Our starting design is an antibody Fv set against a largely helical face of an acyl carrier protein from Actinomycetes. Every structure and binding outcome here comes from computation, with no experimental measurement behind it.

The target: MMSAQSTTRQGPPGPDPDDRTDAVTRAEAEARILGEVTELLREVIGEEYVVDMEITMATSFNQDLELESIEFVALADRLRGRYGEAVDFVGLLADMDVDQVINMRVGEVVHFIVDSLPTLAPAGSA

The starting design: VH: QVQLVQSGAEVKKPGASVKVSCKASGYTFLLYFINWMRQAPGQGLEWMGWIYPVNGSTKYADKFQGRVTFTLDTSISTAYMELSRLRSDDTAVYYCARSGIFLMNLDYWGQGTLVTVSS VL: DVVMTQSPLSLPVTLGQPASISCRSSQSLLHTERNNRLHWYLQKPGQSPQLLIYKASTRASGVPDRFSGSGSGTDFTLKISRVEAEDVGVYYCMQDITTVLTFGQGTKLEIK

Computed backbone of the complex, before any changes:
């Protein structure tokens, strides 16, 4: 399995194929989750306010989107509904100081979702 | 129906302490700051500080530093403000109000708690 | 701390006439290009303060459109296009450009 599938991909079967595979899987997960978070953000804020804005991992909720706190709570509720109770934003906020919260970026939410999803956990996680 | 309900009026002597409660309902308590203000009779609003329920962080206005303490009981969605070494000029209505995580615009206020300090 | 200065401190107004309240800050309240960290509150007689306008110009839910806010940076204005009896009270500006909040002194609006 490993040798055949690794050989058909771009990467060589050298000393770090697992490292490259892990990086691609993480990057692919982040890109997918960013797209899904972006979709929900547009629904919460209203499409007319963000139609010409590219939302990236570096986009700030407060500075770039001027998101109101009630809109962030609405986003958090939608994300919990989509990804389940493992995505608990109280836990995310508890690890941040006040300056980190005020300056939070979309990428921090994306990383949190990726780290919390059981589908990215090793096989056998319950 | 966001609501902040404060404890009842208090009469205290100089040198005592007072503890005012603020019970929140109708929203996710941990996701909003609780701010404390006071208003002496005939005077303007004065901010005393905030507490962040997620991790218990506090900020106190310089004037109250060393005399005020904010605490929480998150199991009942309640914030507390304790002011010690009371003086007659601490006579005021004390308010709690919530503010958001990105914008501290104090959108919902408690009904106020009159604290009277007299000998 | 950011000092907030309101004028006038007392504002007698005839019913149906416009009213204007000024708020000036000791430093810029501009957080982003359009995000001014200035908020207005009304305290009606015997009541708690209530949010009226946030981010200089956005009306809070349920606030009549005769209330408008304007200004940027250090100078802000609250306007009431036609004063009604229920507008009586004390108006406060407040800033949150830092995590240390400060209020203006208040402007008492009365019907004369």
């Amino acid at each position: 399995m490993m040798s055949a599938q690794s050989t058909t991909r771009q990467g060589p079967p050298g000393p770090d194929p697992d490292d490259r595979t892990d990086a691609v899987t993480r990057a692919e997960a982040e890109a997918r989750i960013l797209g899904e978070v972006t979709e929900l953000l547009r629904e919460v804020i209203g499409e007319e306010y963000v139609v010409d804005m590219e939302i990236t991992m570096a986009t700030s909720f407060n500075q770039d989107l001027e998101l109101e706190s009630i809109e962030f709570v609405a986003l958090a509720d939608r994300l919990r509904g989509r990804y389940g109770e493992a995505v608990d934003f109280v836990g995310l906020l508890a690890d941040m100081d006040v300056d980190q919260v005020i300056n939070m970026r979309v990428g921090e939410v994306v990383h949190f979702i990726v780290d919390s999803l059981p589908t990215l956990a090793p096989a056998g996680s319950a | 129906q966001v609501q902040l309900v404060q404890s009842g009026a208090e009469v205290k002597k100089p040198g005592a302490s007072v503890k005012v409660s603020c019970k929140a309902s109708g929203y996710t308590f941990l996701l909003y700051f609780i701010n404390w203000m006071r208003q002496a009779p005939g005077q303007g609003l004065e901010w005393m500080g905030w507490i962040y329920p997620v991790n218990g962080s506090t900020k106190y206005a310089d004037k109250f530093q060393g005399r005020v303490t904010f605490t929480l009981d998150t199991s009942i969605s309640t914030a507390y403000m304790e002011l010690s070494r009371l003086r007659s000029d601490d006579t005021a209505v004390y308010y709690c109000a919530r503010s958001g995580i990105f914008l501290m615009n104090l959108d919902y206020w408690g009904q106020g708690t009159l604290v009277t300090v007299s000998s | 701390d950011v000092v907030m200065t309101q004028s006038p401190l007392s504002l007698p107004v005839t019913l149906g006439q416009p009213a204007s309240i000024s708020c000036r800050s000791s430093q810029s309240l501009l957080h982003t290009e359009r995000n001014n960290r200035l908020h207005w509150y009304l305290q009606k007689p015997g009541q708690s303060p209530q949010l009226l306008i946030y981010k200089a110009s956005t009306r809070a839910s349920g606030v009549p459109d005769r209330f408008s806010g304007s200004g940027s940076g250090t100078d802000f204005t609250l306007k009431i296009s036609r004063v009604e009896a229920e507008d009586v009270g004390v108006y406060y500006c407040m800033q949150d450009i830092t995590t240390v909040l400060t209020f203006g002194q208040g402007t008492k609006l009365e019907i004369k």

Numbering runs sequentially along each chain. Antibody residues are marked heavy or light, and all others are the target's.

The heavy chain covers hydrophobic ground. Its first loop lies against V73, V90 and V98, and its second against L93, A94, V98 and V101. From its third, heavy F102 reaches among F61, N62, L67, F72 and M104. The light chain meets a polar edge formed by N62, Q63, E66 and E68.

Each design is compared with the parent sequence, the best one so far.

## Design 1: heavy 54 and light 32

We change V to L at heavy position 54 and T to S at light position 32. Predicted affinity is much lower. In the parent sequence, the valine rests on L93 and A94, while the threonine touches Q63 and hydrogen-bonds to E66. The variant cannot be placed reliably, so we cannot say which change is responsible.

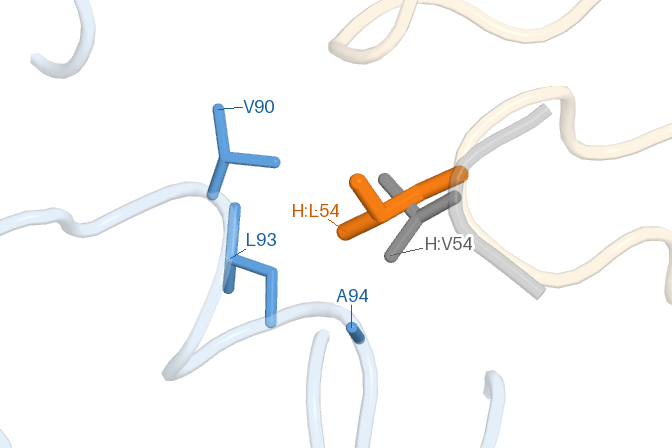
V to L at heavy position 54, with the old side chain gray, the new one orange, and target V90, L93 and A94 blue. Only one of the repeated predictions is pictured each time, with dashes for its possible hydrogen bonds; the text goes by what most predictions agree on, which may be fewer bonds.

## Design 2: light 31

H to F at light position 31 is predicted to stabilize the complex. The histidine lies against Q63, whereas phenylalanine covers N62 too. The larger ring probably fits these side chains better, since even polar residues offer surface for packing. We carry this change forward.

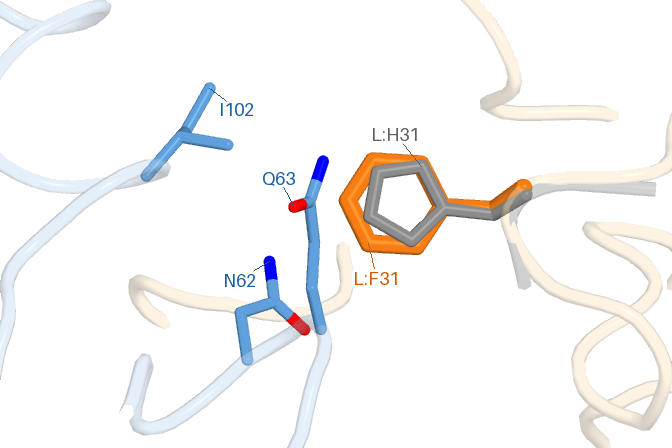
H to F at light position 31, beside target N62, Q63 and I102.

## Design 3: heavy 101 and light 55

Pairing I to V at heavy position 101 with K to R at light position 55 leaves predicted affinity about the same. Valine keeps the contacts with target S69 and V101 but loses F72. Arginine forms a salt bridge with E68, which lysine only grazes in the parent sequence. The effects may cancel, or both may be small.

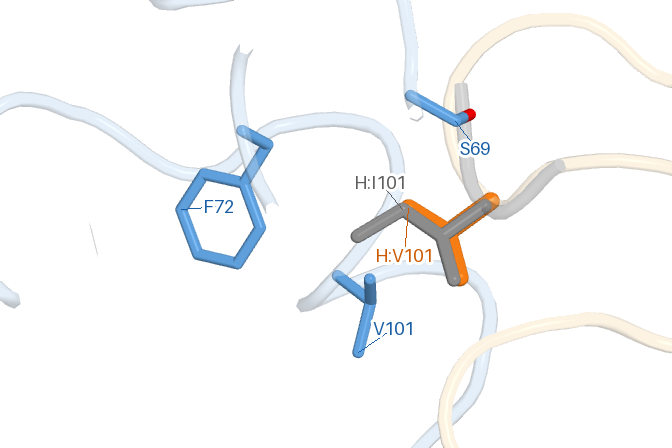
I to V at heavy position 101, with target S69, F72 and V101.

## Design 4: heavy 32

Y to A at heavy position 32 is predicted to destabilize the complex greatly. The tyrosine leans on V73, while alanine makes no lasting target contact. A methyl group is probably too short to cover this hydrophobic spot.

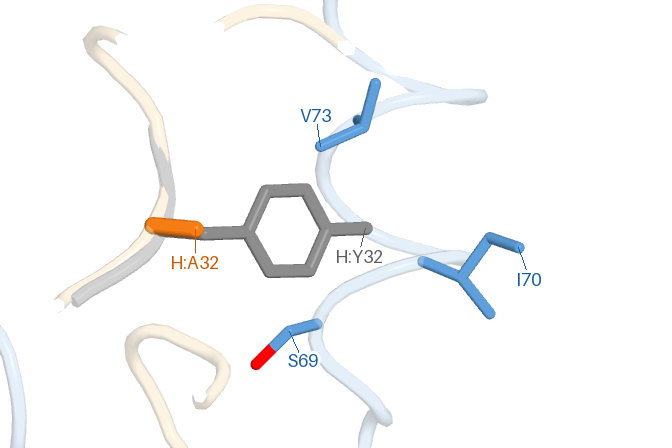
Y to A at heavy position 32, near target S69, I70 and V73.

## Design 5: heavy 100

With G to S at heavy position 100, predicted affinity is far lower. Glycine only brushes S69. Serine presses against it, and heavy I101 and heavy F102 lose their backbone hydrogen bonds to that residue. Light T32 also loses its bond to E66. Adding a side chain may shift how the loop sits.

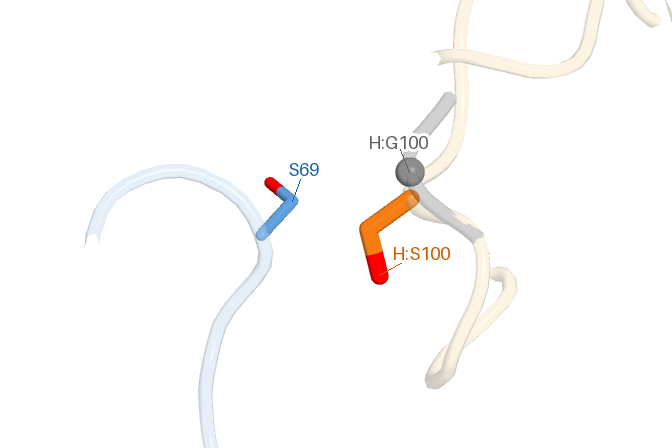
G to S at heavy position 100, next to target S69.

## Design 6: heavy 52 and light 37

Next come Y to N at heavy position 52 and R to N at light position 37. Together they are predicted to destabilize the complex severely. The parent's tyrosine skims L93, V98 and V101, and its arginine hydrogen-bonds to N62. With no trustworthy model of the new interface, the cause stays open.

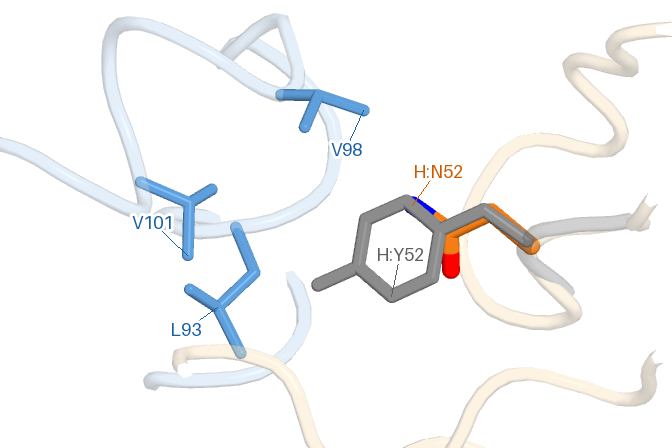
Y to N at heavy position 52, with target L93, V98 and V101.

## Design 7: heavy 102

F to W at heavy position 102 makes little difference to predicted affinity. Tryptophan keeps the packing against F61, N62, L67, F72 and M104, and adds target I102. It hydrogen-bonds to the backbone of target V101, but the bonds to N62 and S69 go. The pocket appears to accept either ring.

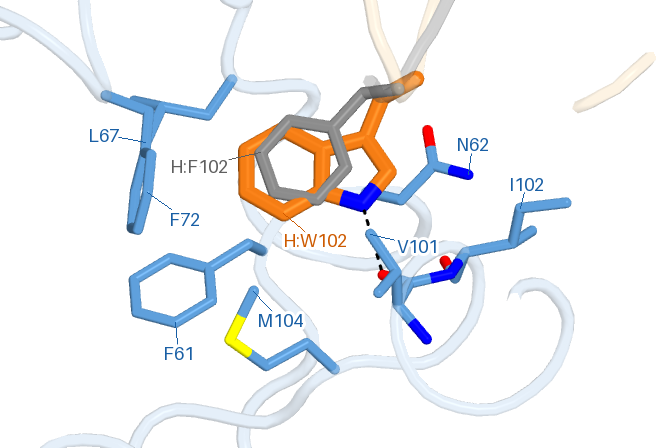
F to W at heavy position 102, among target F61, N62, L67, F72, V101, I102 and M104.

## Design 8: heavy 100

Now we try G to Q at heavy position 100, and predicted affinity is lower. Unlike glycine, glutamine lies against E68 and S69 and bonds to the S69 backbone. Yet, as with serine, the bonds from heavy F102 to S69 and light T32 to E66 disappear. The smaller serine costs more, so bulk alone is no explanation. The loop may need glycine's backbone freedom, with glutamine's contacts partly compensating.

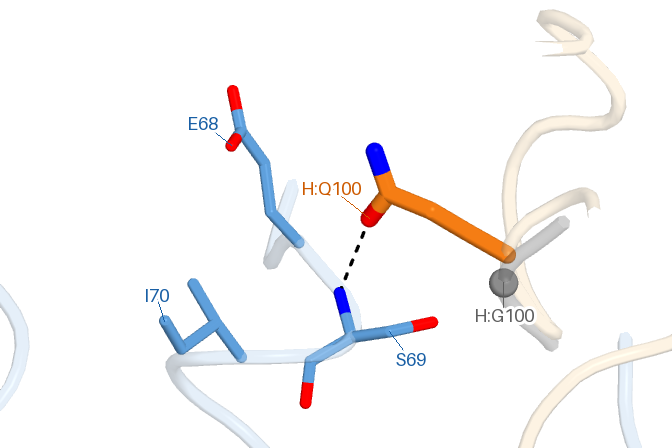
G to Q at heavy position 100, beside target E68, S69 and I70.

## Design 9: heavy 30

After L to I at heavy position 30, predicted affinity is essentially unchanged. Both side chains rest on V90, which seems indifferent to where they branch.

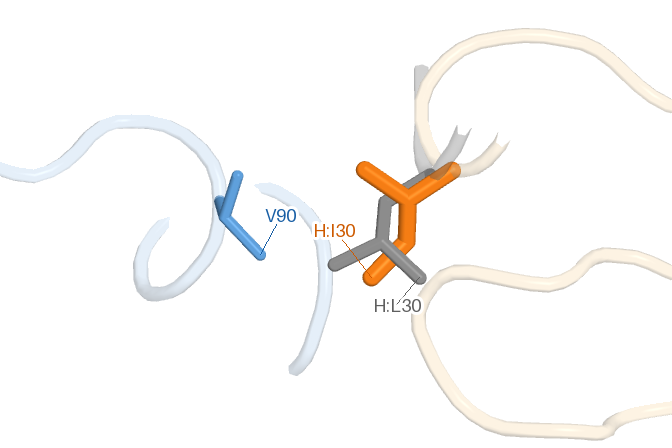
L to I at heavy position 30, with target V90.

## Design 10: heavy 33 and 52

We combine F to M at heavy position 33 with Y to L at heavy position 52. Predicted affinity holds level. The phenylalanine's packing against V98 fades, and both new residues merely graze it. Elsewhere, heavy F102 gains target V101 and I102 while heavy I101 loses F72, which looks like an even trade.

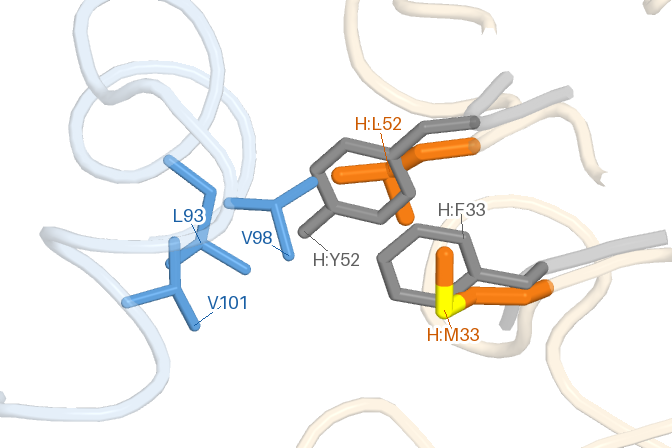
F to M at heavy position 33 and Y to L at heavy position 52, near target L93, V98 and V101.

## Design 11: heavy 57

For S to E at heavy position 57, predicted affinity is higher. Serine has no persistent contact, whereas glutamate touches V98 and hydrogen-bonds to its backbone. With acidic D97 nearby, reach and hydrogen bonding are likelier explanations than charge attraction. This change joins the parent sequence.

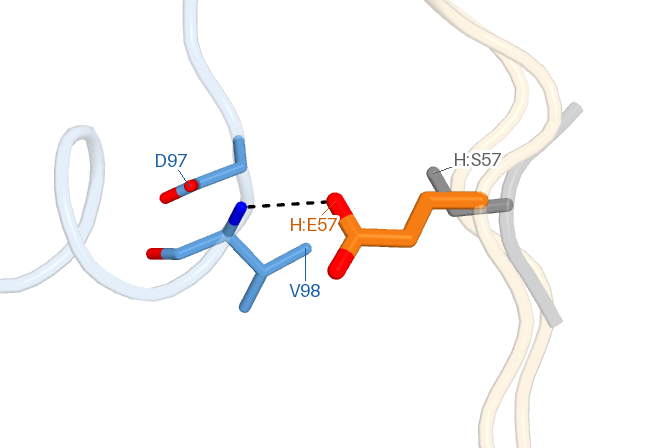
S to E at heavy position 57, beside target D97 and V98.

## Design 12: heavy 33

F to Y at heavy position 33 is predicted to destabilize the complex. Either ring contacts V98, but with tyrosine, heavy E57 stops packing there, and the bonds from heavy F102 to S69 and light T32 to E66 are lost. Accommodating the hydroxyl may nudge the wider interface.

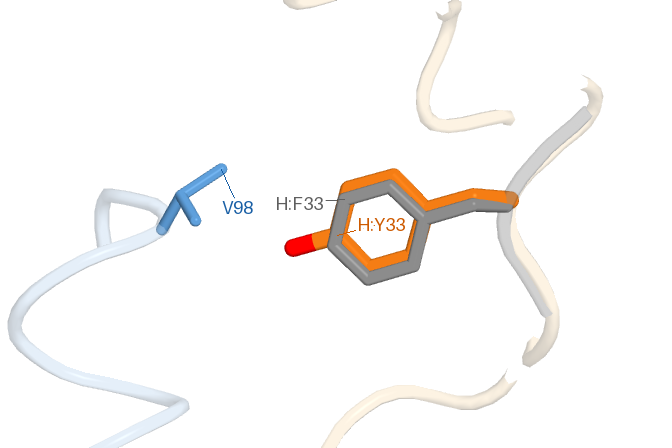
F to Y at heavy position 33, with target V98.

## Design 13: heavy 31 and light 35

Here we make L to Y at heavy position 31 and N to Y at light position 35. Predicted affinity hardly moves. The heavy tyrosine extends leucine's V73 contact to F89, V90 and L93. The light tyrosine firms up a faint E66 contact and bonds to N62. However, light T32 and light R37 lose their bonds to those same residues, perhaps offsetting the gains.

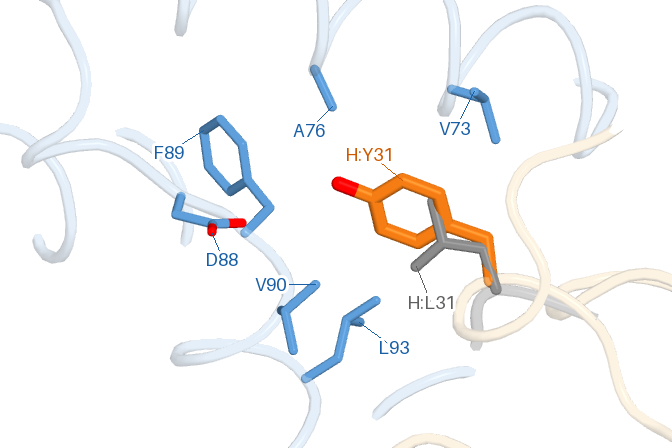
L to Y at heavy position 31, near target V73, F89, V90 and L93.

## Design 14: light 99

T to L at light position 99 is predicted to leave stability much as it is. Leucine settles against V98 and I102, which threonine scarcely reaches. The contacts do not explain why this brings no benefit.

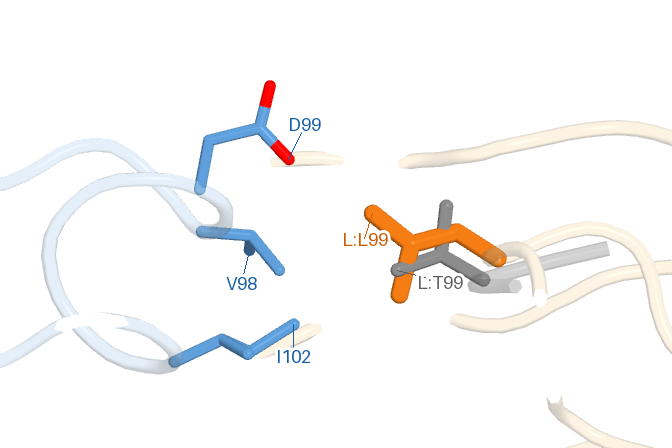
T to L at light position 99, with target V98, D99 and I102.

## Design 15: heavy 33 and 52

F to L at heavy position 33, together with Y to M at heavy position 52, is predicted to stabilize the complex. Leucine gives up the V98 contact, while methionine keeps tyrosine's. Heavy V54 gains V90, and heavy F102 gains target V101 and I102, although the third loop's backbone bonds to S69 and heavy I101's contact with F72 vanish. Slimmer side chains may let neighbouring residues settle better, but we cannot credit either change alone. Both go forward.

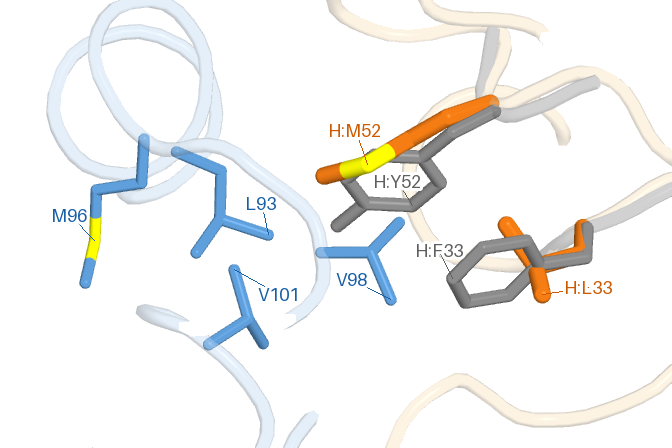
F to L at heavy position 33 and Y to M at heavy position 52, near target L93, M96, V98 and V101.

## Design 16: heavy 52

With M to L at heavy position 52, predicted affinity is similar. Both residues lie against V98, so the contact seems not to depend on methionine's sulfur. Methionine stays.

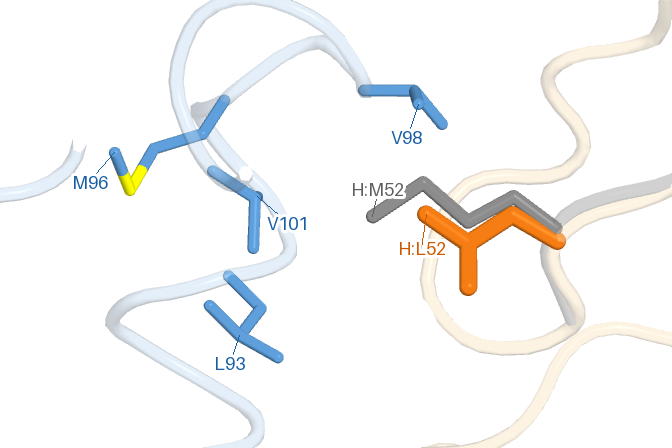
M to L at heavy position 52, with target L93, M96, V98 and V101.

## Design 17: heavy 32

Y to W at heavy position 32 has no clear effect on predicted affinity. Tryptophan keeps tyrosine's contacts with S69 and V73 and adds I70. Set beside the alanine result, this suggests that a ring is useful and tyrosine's is large enough.

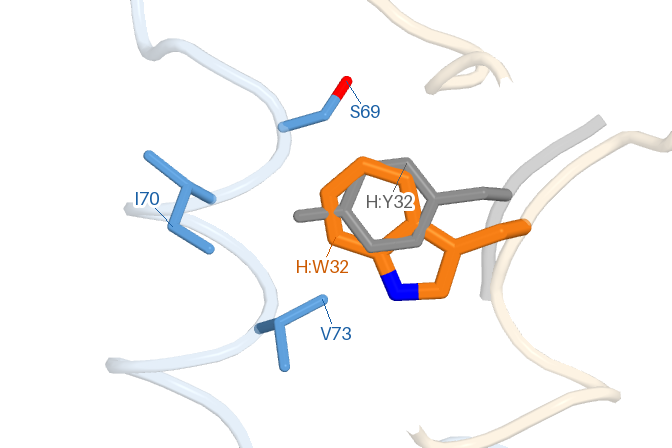
Y to W at heavy position 32, beside target S69, I70 and V73.

## What this target wants

The best overall is design 15, with far higher predicted affinity than the start and a confidently modelled interface. It carries light F31 and heavy L33, M52 and E57.

Its sequence: VH: QVQLVQSGAEVKKPGASVKVSCKASGYTFLLYLINWMRQAPGQGLEWMGWIMPVNGETKYADKFQGRVTFTLDTSISTAYMELSRLRSDDTAVYYCARSGIFLMNLDYWGQGTLVTVSS VL: DVVMTQSPLSLPVTLGQPASISCRSSQSLLFTERNNRLHWYLQKPGQSPQLLIYKASTRASGVPDRFSGSGSGTDFTLKISRVEAEDVGVYYCMQDITTVLTFGQGTKLEIK

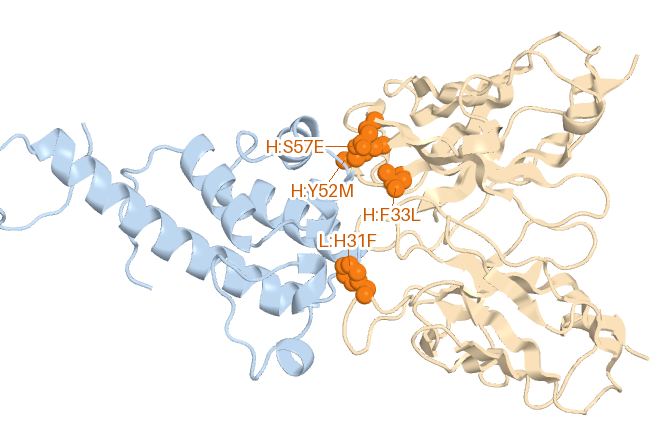
The whole final complex, with the target pale blue, the antibody pale orange, and side chains that differ from the start as orange spheres.

The predictions favor a hydrophobic centre: an aromatic at heavy 102 among F61, L67 and F72, another at heavy 32 over V73, and aliphatic residues at heavy 30 and 54 against V90. Near V98, they favor leucine at heavy 33 paired with methionine or leucine at heavy 52, plus a glutamate at heavy 57 that reaches the target backbone. At the polar edge, they favor phenylalanine at light 31 across N62 and Q63.

They argue against serine or glutamine in place of heavy G100, alanine at heavy 32 and tyrosine at heavy 33. They also disfavor heavy L54 with light S32, and heavy N52 with light N37, though only as pairs. Extra contacts often bring no predicted gain, so we should judge each change by what happens across the whole interface.